# Designing a minibinder against a DUF2284 protein

The target is a DUF2284 domain-containing protein from Intestinimonas timonensis, possibly a single domain of it. The binding site is made mostly of loops, flanked by helices and strands, and mixes hydrophobic side chains with charged ones and exposed backbone.

Target sequence: MPYSVEALEQEVSVSRYLKECVDVEQFLGYCQACENYGKRWPCPPYAFQPRQLWKQYKRLHLFARILCPSSDETLTGLLKGMRAEKEKLMTELLVLERRKPGDLALSAGSCALCGDDCTRPHGARCRHPEKMRQSIEALGGDVEKTMELYFHRPIVWVKNGEVPSYLTLVGGLLLK

Starting binder, 63 residues: MDEFLESLRKKAMKLSDEEFLEKKKELYEILKDYMKENDINSDSPATYVLKAYRVLGYPPELN

The predicted pose of the binder on its target:
């Protein structure tokens, strides 16, 4: 098998999460430096204030996936696996969201539904409104702090094209 | 998504992009009226904008 996946879950109050892990201004600054800013529908800028969104919910159910490469895995293969696991997790979150009206799924990372062909730069509607969701980090959530505080698992970032010891996906479900 | 919102999404997605832009004000009003009738926080800008994303694929314009 090219990698293994460990699934972790935690549920926290939104009031605590906002206090400990959310900094909208800091993460907007990071997003503004990103090449996707204003170019993917789920990325900033938004027509709403992210803190007002967070405050509409009482609890956040966190879903983490830790991908551990086999000894033979390449970085390209691991990143391909990560994209597949992100899609799988997003599908699971959307099923959960549908079960309870008012809940909101948060994706694990940037949107890839249309690859490089997102319609936002052309002023046209998102082609996948039923699947497109904002990520925790796009709404100002610090996923590195999140993993440390609630799972005690530091995020390992890819450096110099080397295969990391593991990759981390963090998604969520906002609950009323 | 309930049957009304799913029907609205399907109807809206049949429109060309040009037709959508011509009709979007009406579509947003239909969505707002539905949210109000069903006690979905229609006065919350965040809730309204997210519903617009999920149903119509396009946010209301920024002020």
């Amino acid at each position: 098998m090219p990698y293994s996946v460990e699934a972790l879950e935690q549920e926290v109050s939104v009031s605590r999460y906002l206090k400990e892990c959310v900094d909208v201004e800091q993460f907007l600054g990071y997003c503004q430096a990103c090449e996707n800013y204003g170019k993917r529908w789920p990325c900033p800028p938004y027509a709403f204030q992210p803190r007002q969104l967070w405050k509409q919910y009482k609890r956040l159910h966190l879903f983490a996936r830790i991908l551990c490469p086999s000894s033979d895995e390449t970085l390209t293969g691991l990143l391909k696996g990560m994209r597949a696991e992100k899609e799988k997790l997003m599908t699971e979150l959307l099923v959960l969201e549908r079960r309870k009206p008012g809940d909101l799924a948060l994706s694990a990372g940037s949107c890839a539904l249309c690859g490089d062909d997102c319609t936002r730069p052309h002023g046209a509607r998102c082609r996948h409104p039923e699947k497109m969701r904002q990520s925790i980090e796009a709404l100002g959530g610090d996923v590195e702090k999140t993993m440390e505080l609630y799972f005690h698992r530091p995020i390992v970032w890819v450096k110099n094209g080397e295969v990391p010891s593991y990759l981390t996906l963090v998604g969520g479900l906002l609950l009323k | 998504m309930d049957e009304f919102l799913e029907s609205l999404r399907k109807k809206a997605m049949k429109l060309s992009d040009e037709e959508f832009l011509e009709k979007k004000k009406e579509l947003y009003e239909i969505l707002k009226d539905y949210m109000k009738e069903n006690d979905i926080n229609s006065d919350s800008p965040a809730t309204y904008v997210l519903k617009a994303y999920r149903v119509l694929g396009y946010p209301p314009e920024l002020n």

All structures and changes in binding described here are predictions, not measurements. Each variant is built on the current lead, at first the starting binder, and its edits carry forward only if it takes over that role.

## Helix 3 and the neighbouring loops

It seems from the prediction that A12G/Y53W/L56K/L62Q is very unfavorable to binding. In the starting binder, A12 hydrogen-bonds through its backbone to target R125, which L56 only grazes, while Y53 rests on target M132 and L62 on target A47. The variant has no reliable pose, so we cannot tell which edit disrupts the fit.

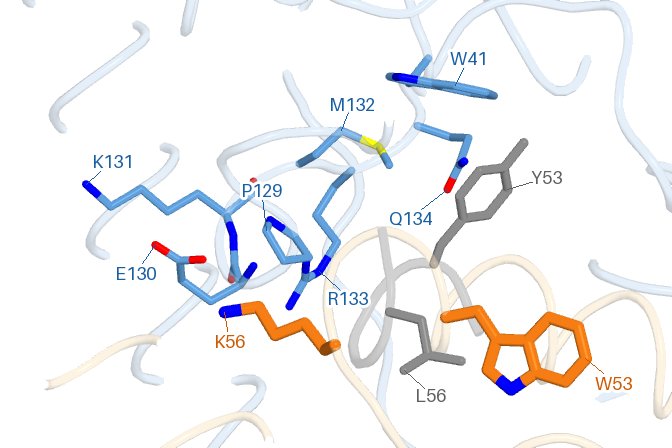
Y53W and L56K, overlaid on the earlier pose near target W41, M132 and R133, with old side chains gray, new ones orange and target residues blue. Each close-up shows one of several predicted models, with close polar atoms joined by dashes; the discussion ignores those that don't recur across predictions.

The predicted effect of M13V/S44L/G57I is a large reduction in binding, again without a trustworthy pose. Beforehand, binder M13 lies against target R127 and P129, S44 brushes target Q56, and G57 forms a backbone-to-backbone hydrogen bond with target C126. Glycine allows close approaches that a branched isoleucine might obstruct, though that edit is not tested alone.

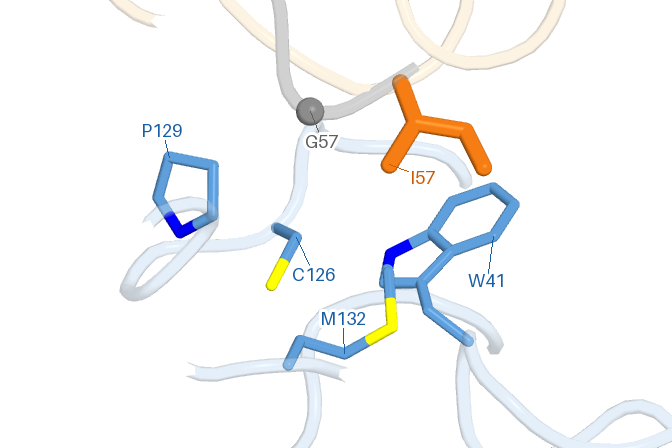
G57I beside target W41, C126, P129 and M132.

Versus the current lead, L15M/Y58I/P59D/L62D is predicted to bind about equally well. Binder M15 keeps the backbone bond to target R125, and I58 still touches R125 but loses target W41 and A124. D59 trades W41 for a hydrogen bond to the backbone of target A47, while D62 reaches W41 and forms a salt bridge with target R120. Gains and losses may cancel, and none of these edits is kept.

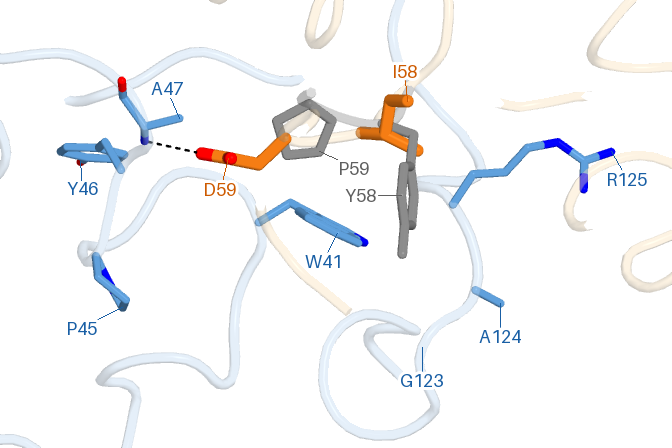
Y58I and P59D near target W41, A47, A124 and R125.

L50I leaves the binder's predicted hold on the target tighter. On helix 3, leucine already contacts target F48 and L53, and isoleucine keeps both while adding target L104. Moving the branch point appears to fit this hydrophobic patch better without adding bulk. This variant becomes the current lead.

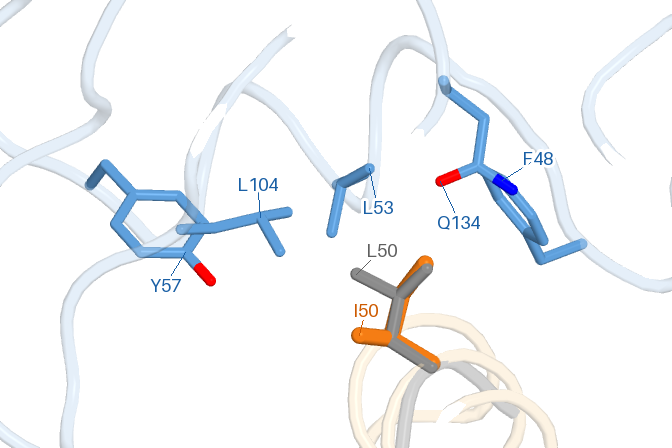
L50I among target F48, L53, L104 and Q134.

## The C-terminal loop

With N63Q, the modelled interaction is essentially undisturbed. Neither amide makes a lasting contact from the binder's last position, so the extra length has little to act on. The lead keeps N63.

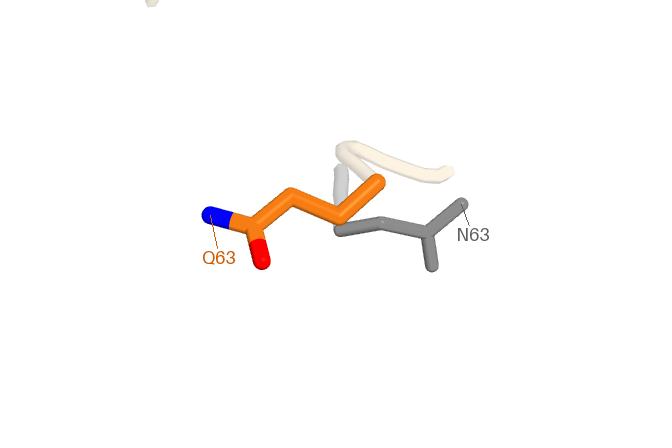
N63Q, with no target residue close enough to draw.

Introducing P59H is expected to lower binding. The binder's proline sits against target W41, whereas histidine merely skims target A47, and neighbouring Y58 loses both W41 and target A124. Proline's rigid ring may help hold this loop against the tryptophan.

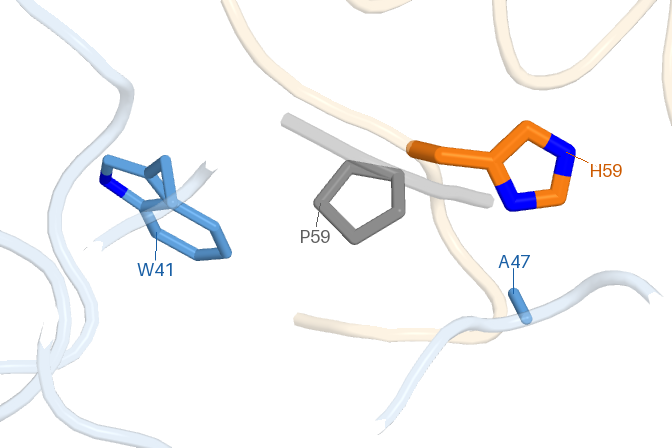
P59H near target W41 and A47.

## Helix 3 and its surroundings

It seems that A12S/D33E/A46D/T47V favors binding in the model. Binder S12 adds a hydrogen bond to target R125 alongside the existing backbone one. D46 retains alanine's contacts with target F48, Q52 and L53 and also bonds to the backbone of target Q49. V47 replaces threonine's hydrogen bond to target Q56 with packing, while position 33 stays out of contact. Elsewhere, binder I40 settles on target P101 and G102. No single edit can claim the credit, and all four enter the current lead.

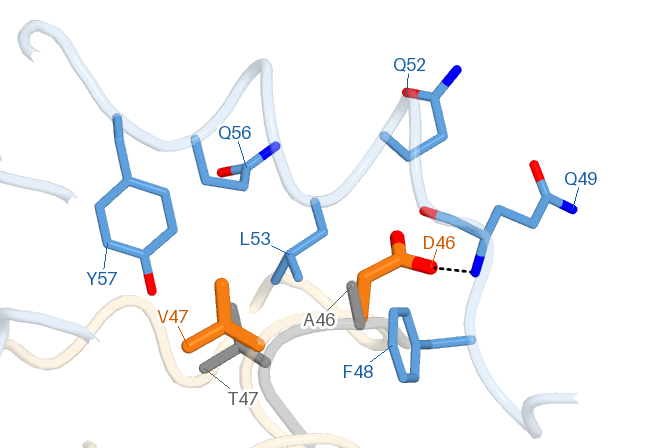
A46D and T47V beside target F48, Q49, Q52, L53 and Q56.

The computed effect of K25D on binding is neutral. This helix 2 position has no stable target contact with either charge, which probably explains the tolerance. The lead keeps K25.

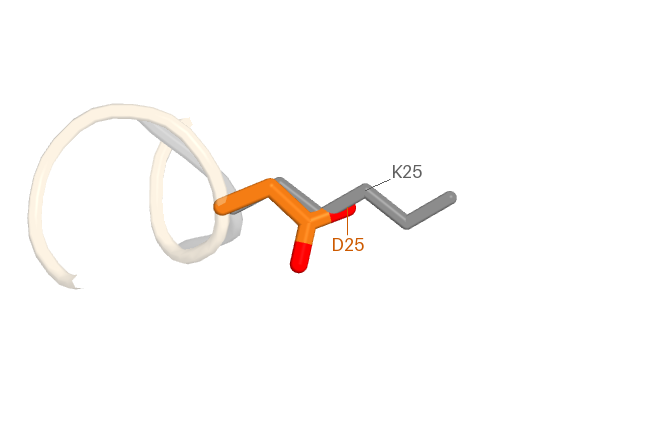
K25D, with no target residue within drawing range.

Versus the current lead, N41D is predicted to bind far worse. The binder's asparagine only lightly touches target Q56 and K176, and aspartate makes no lasting contact. Other contacts go too: binder I40 with target G102, D46 with target Q52, and Y53's hydrogen bond to the backbone of target A47. The loop before helix 3 may shift, but N41's own faint contacts do not explain so large a loss.

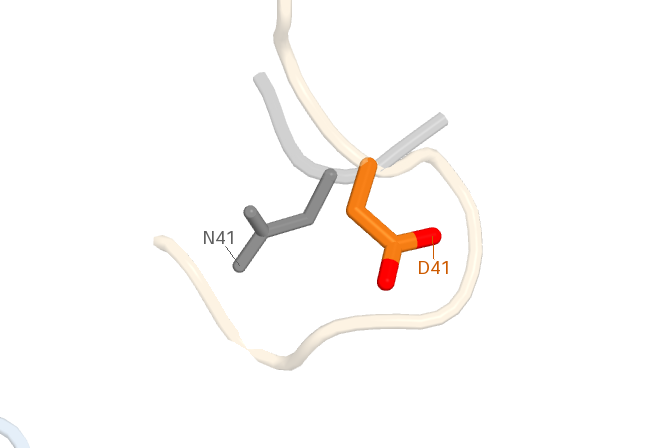
N41D, with the old binder laid onto the new pose and no target residue near enough to show.

I50Y leaves the modelled hold much looser. Tyrosine still contacts target F48, L53 and L104, and even hydrogen-bonds to target Q134, which isoleucine simply touches. However, binder I40 leaves target P101 and G102, and S12 loses its added bond to target R125. The larger ring plausibly displaces the binder, so a new local bond can accompany a poorer overall fit.

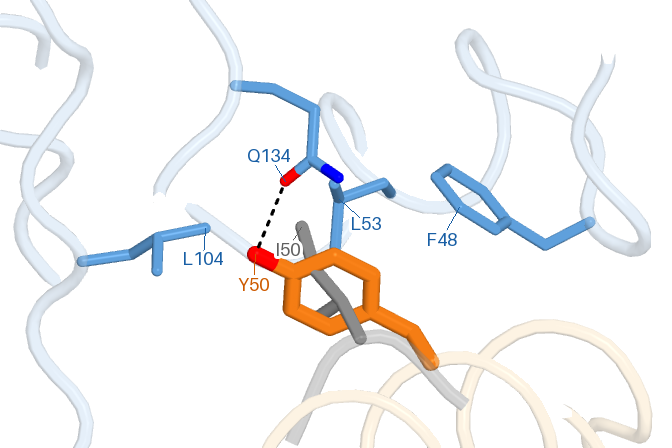
I50Y among target F48, L53, L104 and Q134.

Due to F20M/V49R/I50Q/K51I, the predicted interaction is severely undermined. Binder M20 still rests on target R125, but R49 scarcely reaches target A47 and F48, which valine packs against. Q50 loses target F48 and Q134, and I51 cannot make lysine's hydrogen bond to the backbone of target P101. Polar side chains facing the hydrophobic patch are a likely contributor.

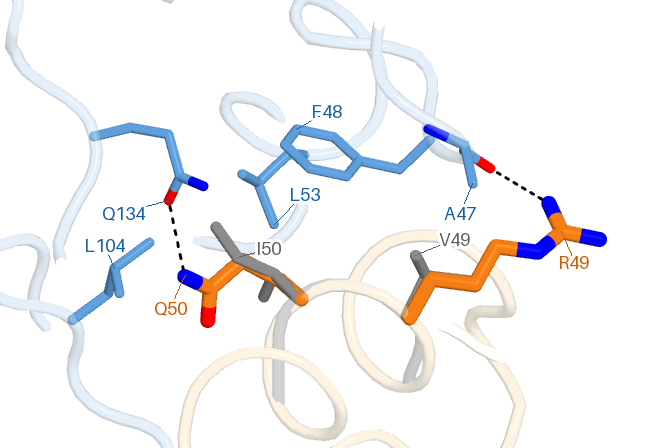
I50Q and V49R near target A47, F48, L53 and L104.

## Around target M132 and its flanking charges

Introducing R9K/D17N/Y53W is expected to lower binding sharply, and no dependable pose emerges. In the lead, R9 lies on target P129 and E130, and D17 forms salt bridges with target R125 and R127, which neutral asparagine cannot. Binder Y53 nestles among target W41, F48 and M132 and bonds to the backbone of target A47. Tryptophan is bulkier and lacks tyrosine's hydroxyl.

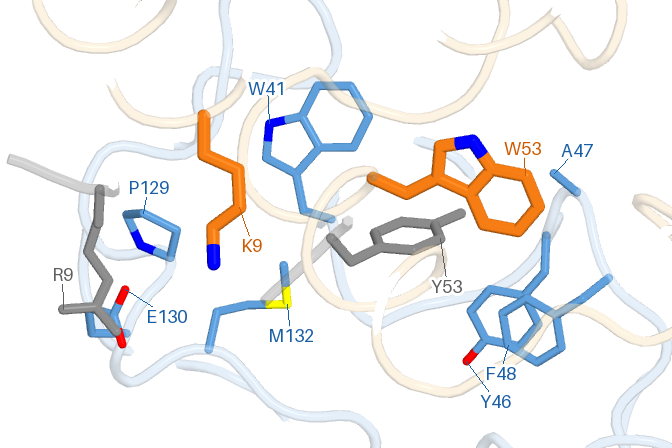
Y53W and R9K near target W41, F48, P129, E130 and M132.

V49I/Y53W/R54A seems very unfavorable to predicted binding, and its pose is also unresolved. I49 adds bulk where valine meets target A47 and F48. A54 removes an arginine that forms a salt bridge with target E97, packs against target L104 and R133, and hydrogen-bonds to target Q134 and the A105 backbone. Y53W is shared by three large losses, making it a suspect, although it always comes with other edits.

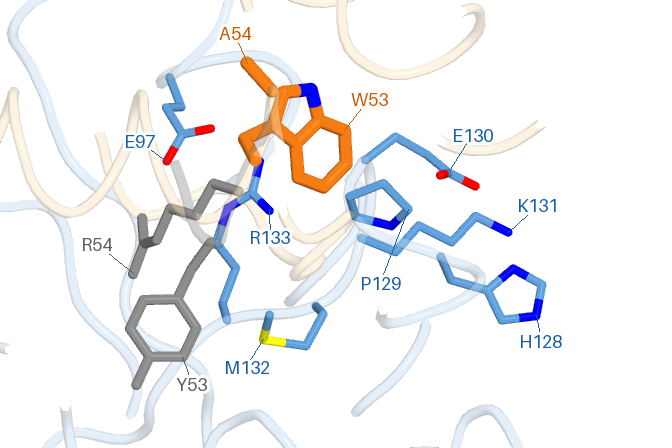
R54A and Y53W, overlaid on the earlier pose near target E97, M132 and R133.

## Around target A47 and F48

The computed effect of D17E/V47A/P59Y is a steep reduction in binding. Binder E17 keeps its charge but loses the salt bridges to target R125 and R127, touching target A124 instead. The alanine at binder position 47 barely reaches target Q56, where valine packs. Y59 gives up target A47 for Y46, F48 and Q134 while retaining W41, and binder Y53 loses its bond to the A47 backbone. The new aromatic contacts apparently fail to compensate.

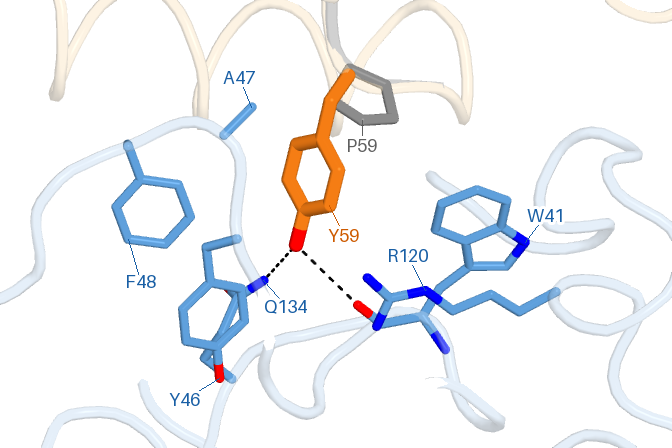
P59Y among target W41, Y46, A47, F48 and Q134.

Versus the current lead, E18K/Y28F/V49A is predicted to bind better. Binder positions 18 and 28 make no steady target contact before or after, and A49 keeps valine's contacts with target A47 and F48. Elsewhere, binder M1 reaches target R98, D2 reaches target P101, and R9 forms a salt bridge with target E130. A smaller residue at 49 may let the binder seat more closely, although the helix 2 edits could act indirectly. All three pass into the current lead.

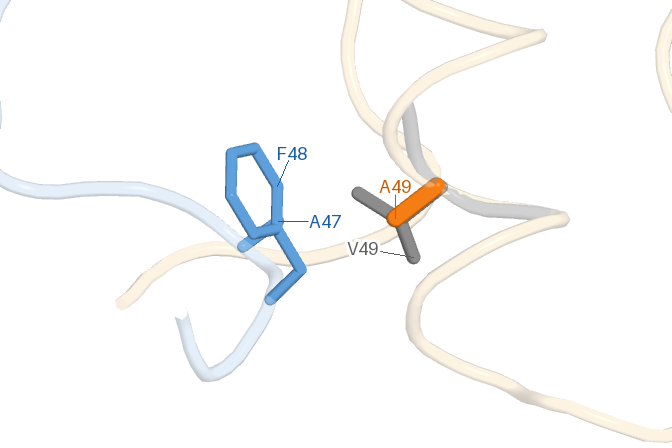
V49A against target A47 and F48.

R9I/N41L/R54K leaves the predicted hold looser. Binder I9 loses the salt bridge to target E130, and L41 loses the hydrogen bond that N41 now makes to target Q56. K54 preserves the bridge to target E97 but exchanges bonds to target A105 and Q134 for one to the backbone of target D103. Lysine thus supplies arginine's charge without reproducing its hydrogen bonding, one of several possible costs here.

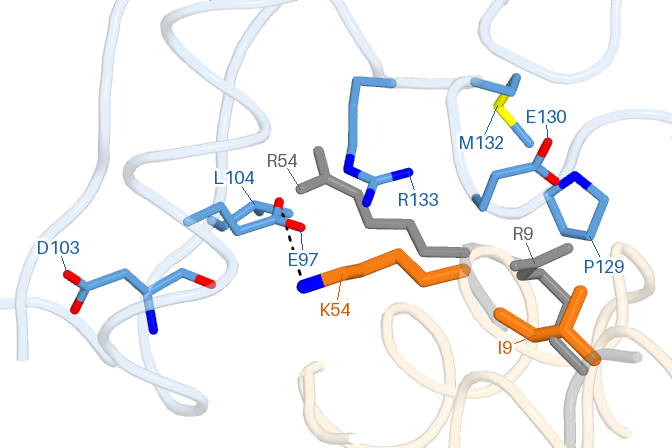
R54K and R9I near target E97, D103, L104, P129 and E130.

Due to A49H, the modelled interaction is undermined. Histidine touches target A47 and F48 just as alanine does, but binder Y53 loses its bond to the A47 backbone, M1 leaves target R98, and R9's salt bridge to target E130 breaks. This suggests that there is little spare room at position 49.

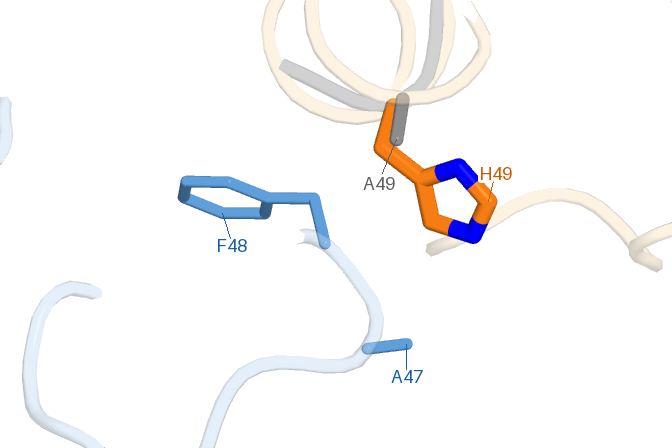
A49H against target A47 and F48.

## The loops at target W41 and R125

Introducing D17A/P59I/E61D is expected to lower binding. Alanine at binder position 17 removes the salt bridge to target R127, and I59 only grazes target W41 and A47, where proline packs. Position 61 stays out of contact. Either loss could matter, despite a new bond from binder Y58 to the backbone of target G123.

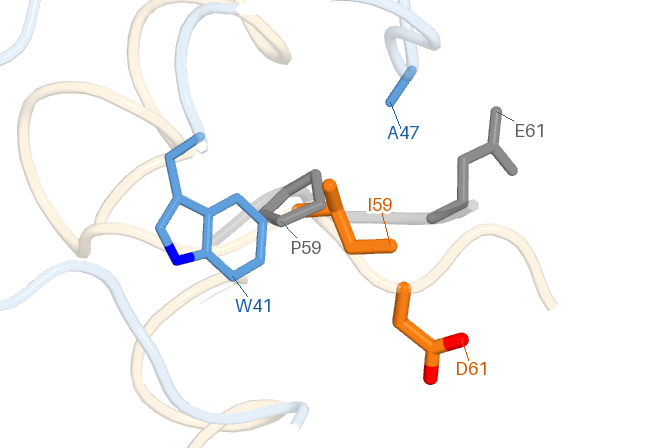
P59I and E61D, with target W41 and A47.

S12D/S16A/D39T/P59I seems highly unfavorable to predicted binding and yields no reliable pose. In the lead, S12 hydrogen-bonds to target R125, S16 brushes that arginine, D39 brushes target K176, and P59 rests on target W41 and A47. Aspartate might look well suited to R125, but without a pose we can neither check that pairing nor assign blame.

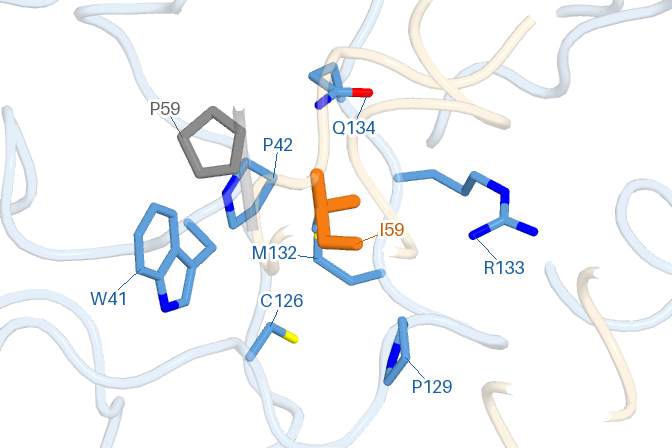
P59I, overlaid on the earlier pose near target W41, P42 and M132.

## What the target wants from a binder

The best design carries A12S/E18K/Y28F/D33E/A46D/T47V/V49A/L50I. It has a confidently modelled interface and is predicted to bind far better than the starting binder.

Final sequence: MDEFLESLRKKSMKLSDKEFLEKKKELFEILKEYMKENDINSDSPDVYAIKAYRVLGYPPELN

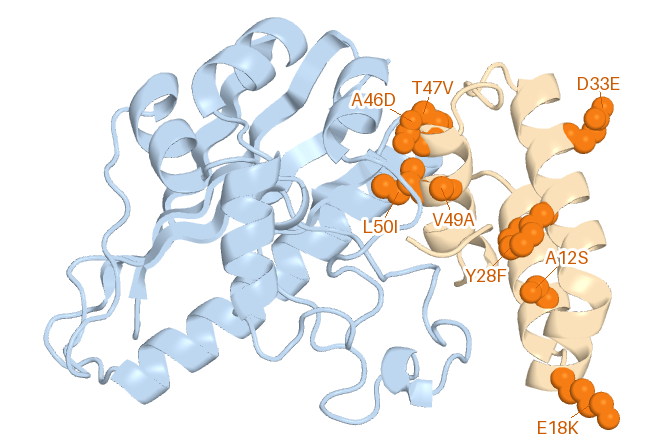
The final complex, with the target pale blue, the binder pale orange and side chains that differ from the start as orange spheres.

The predictions favor a closely fitted helix 3 over the target's hydrophobic patch. Isoleucine at binder position 50, against target F48, L53 and L104, is the best-supported choice, ahead of leucine and far ahead of tyrosine. Position 49 appears to want a small nonpolar residue, with alanine preferred to histidine. Y53 fits among target W41, F48 and M132, and R54 links target E97, A105 and Q134, though neither is tested alone.

Around this core, the favored design uses D46 at the backbone of target Q49, V47 and N41 at target Q56, and K51 at the backbone of target P101. Binder S12 bonds to target R125, D17 pairs with target R127, and R9 with target E130. G57 meets the backbone of target C126, while Y58 and P59 cover target W41. Most of these preferences rest on combined edits.

The predictions argue most directly against aromatic bulk at 50 and histidine at 49 or 59, as well as aspartate at 41, and more tentatively against tryptophan at 53. Positions 25 and 63 tolerate the edits tried, whereas at the interface the model favors side chains that fit without disturbing their neighbours' contacts.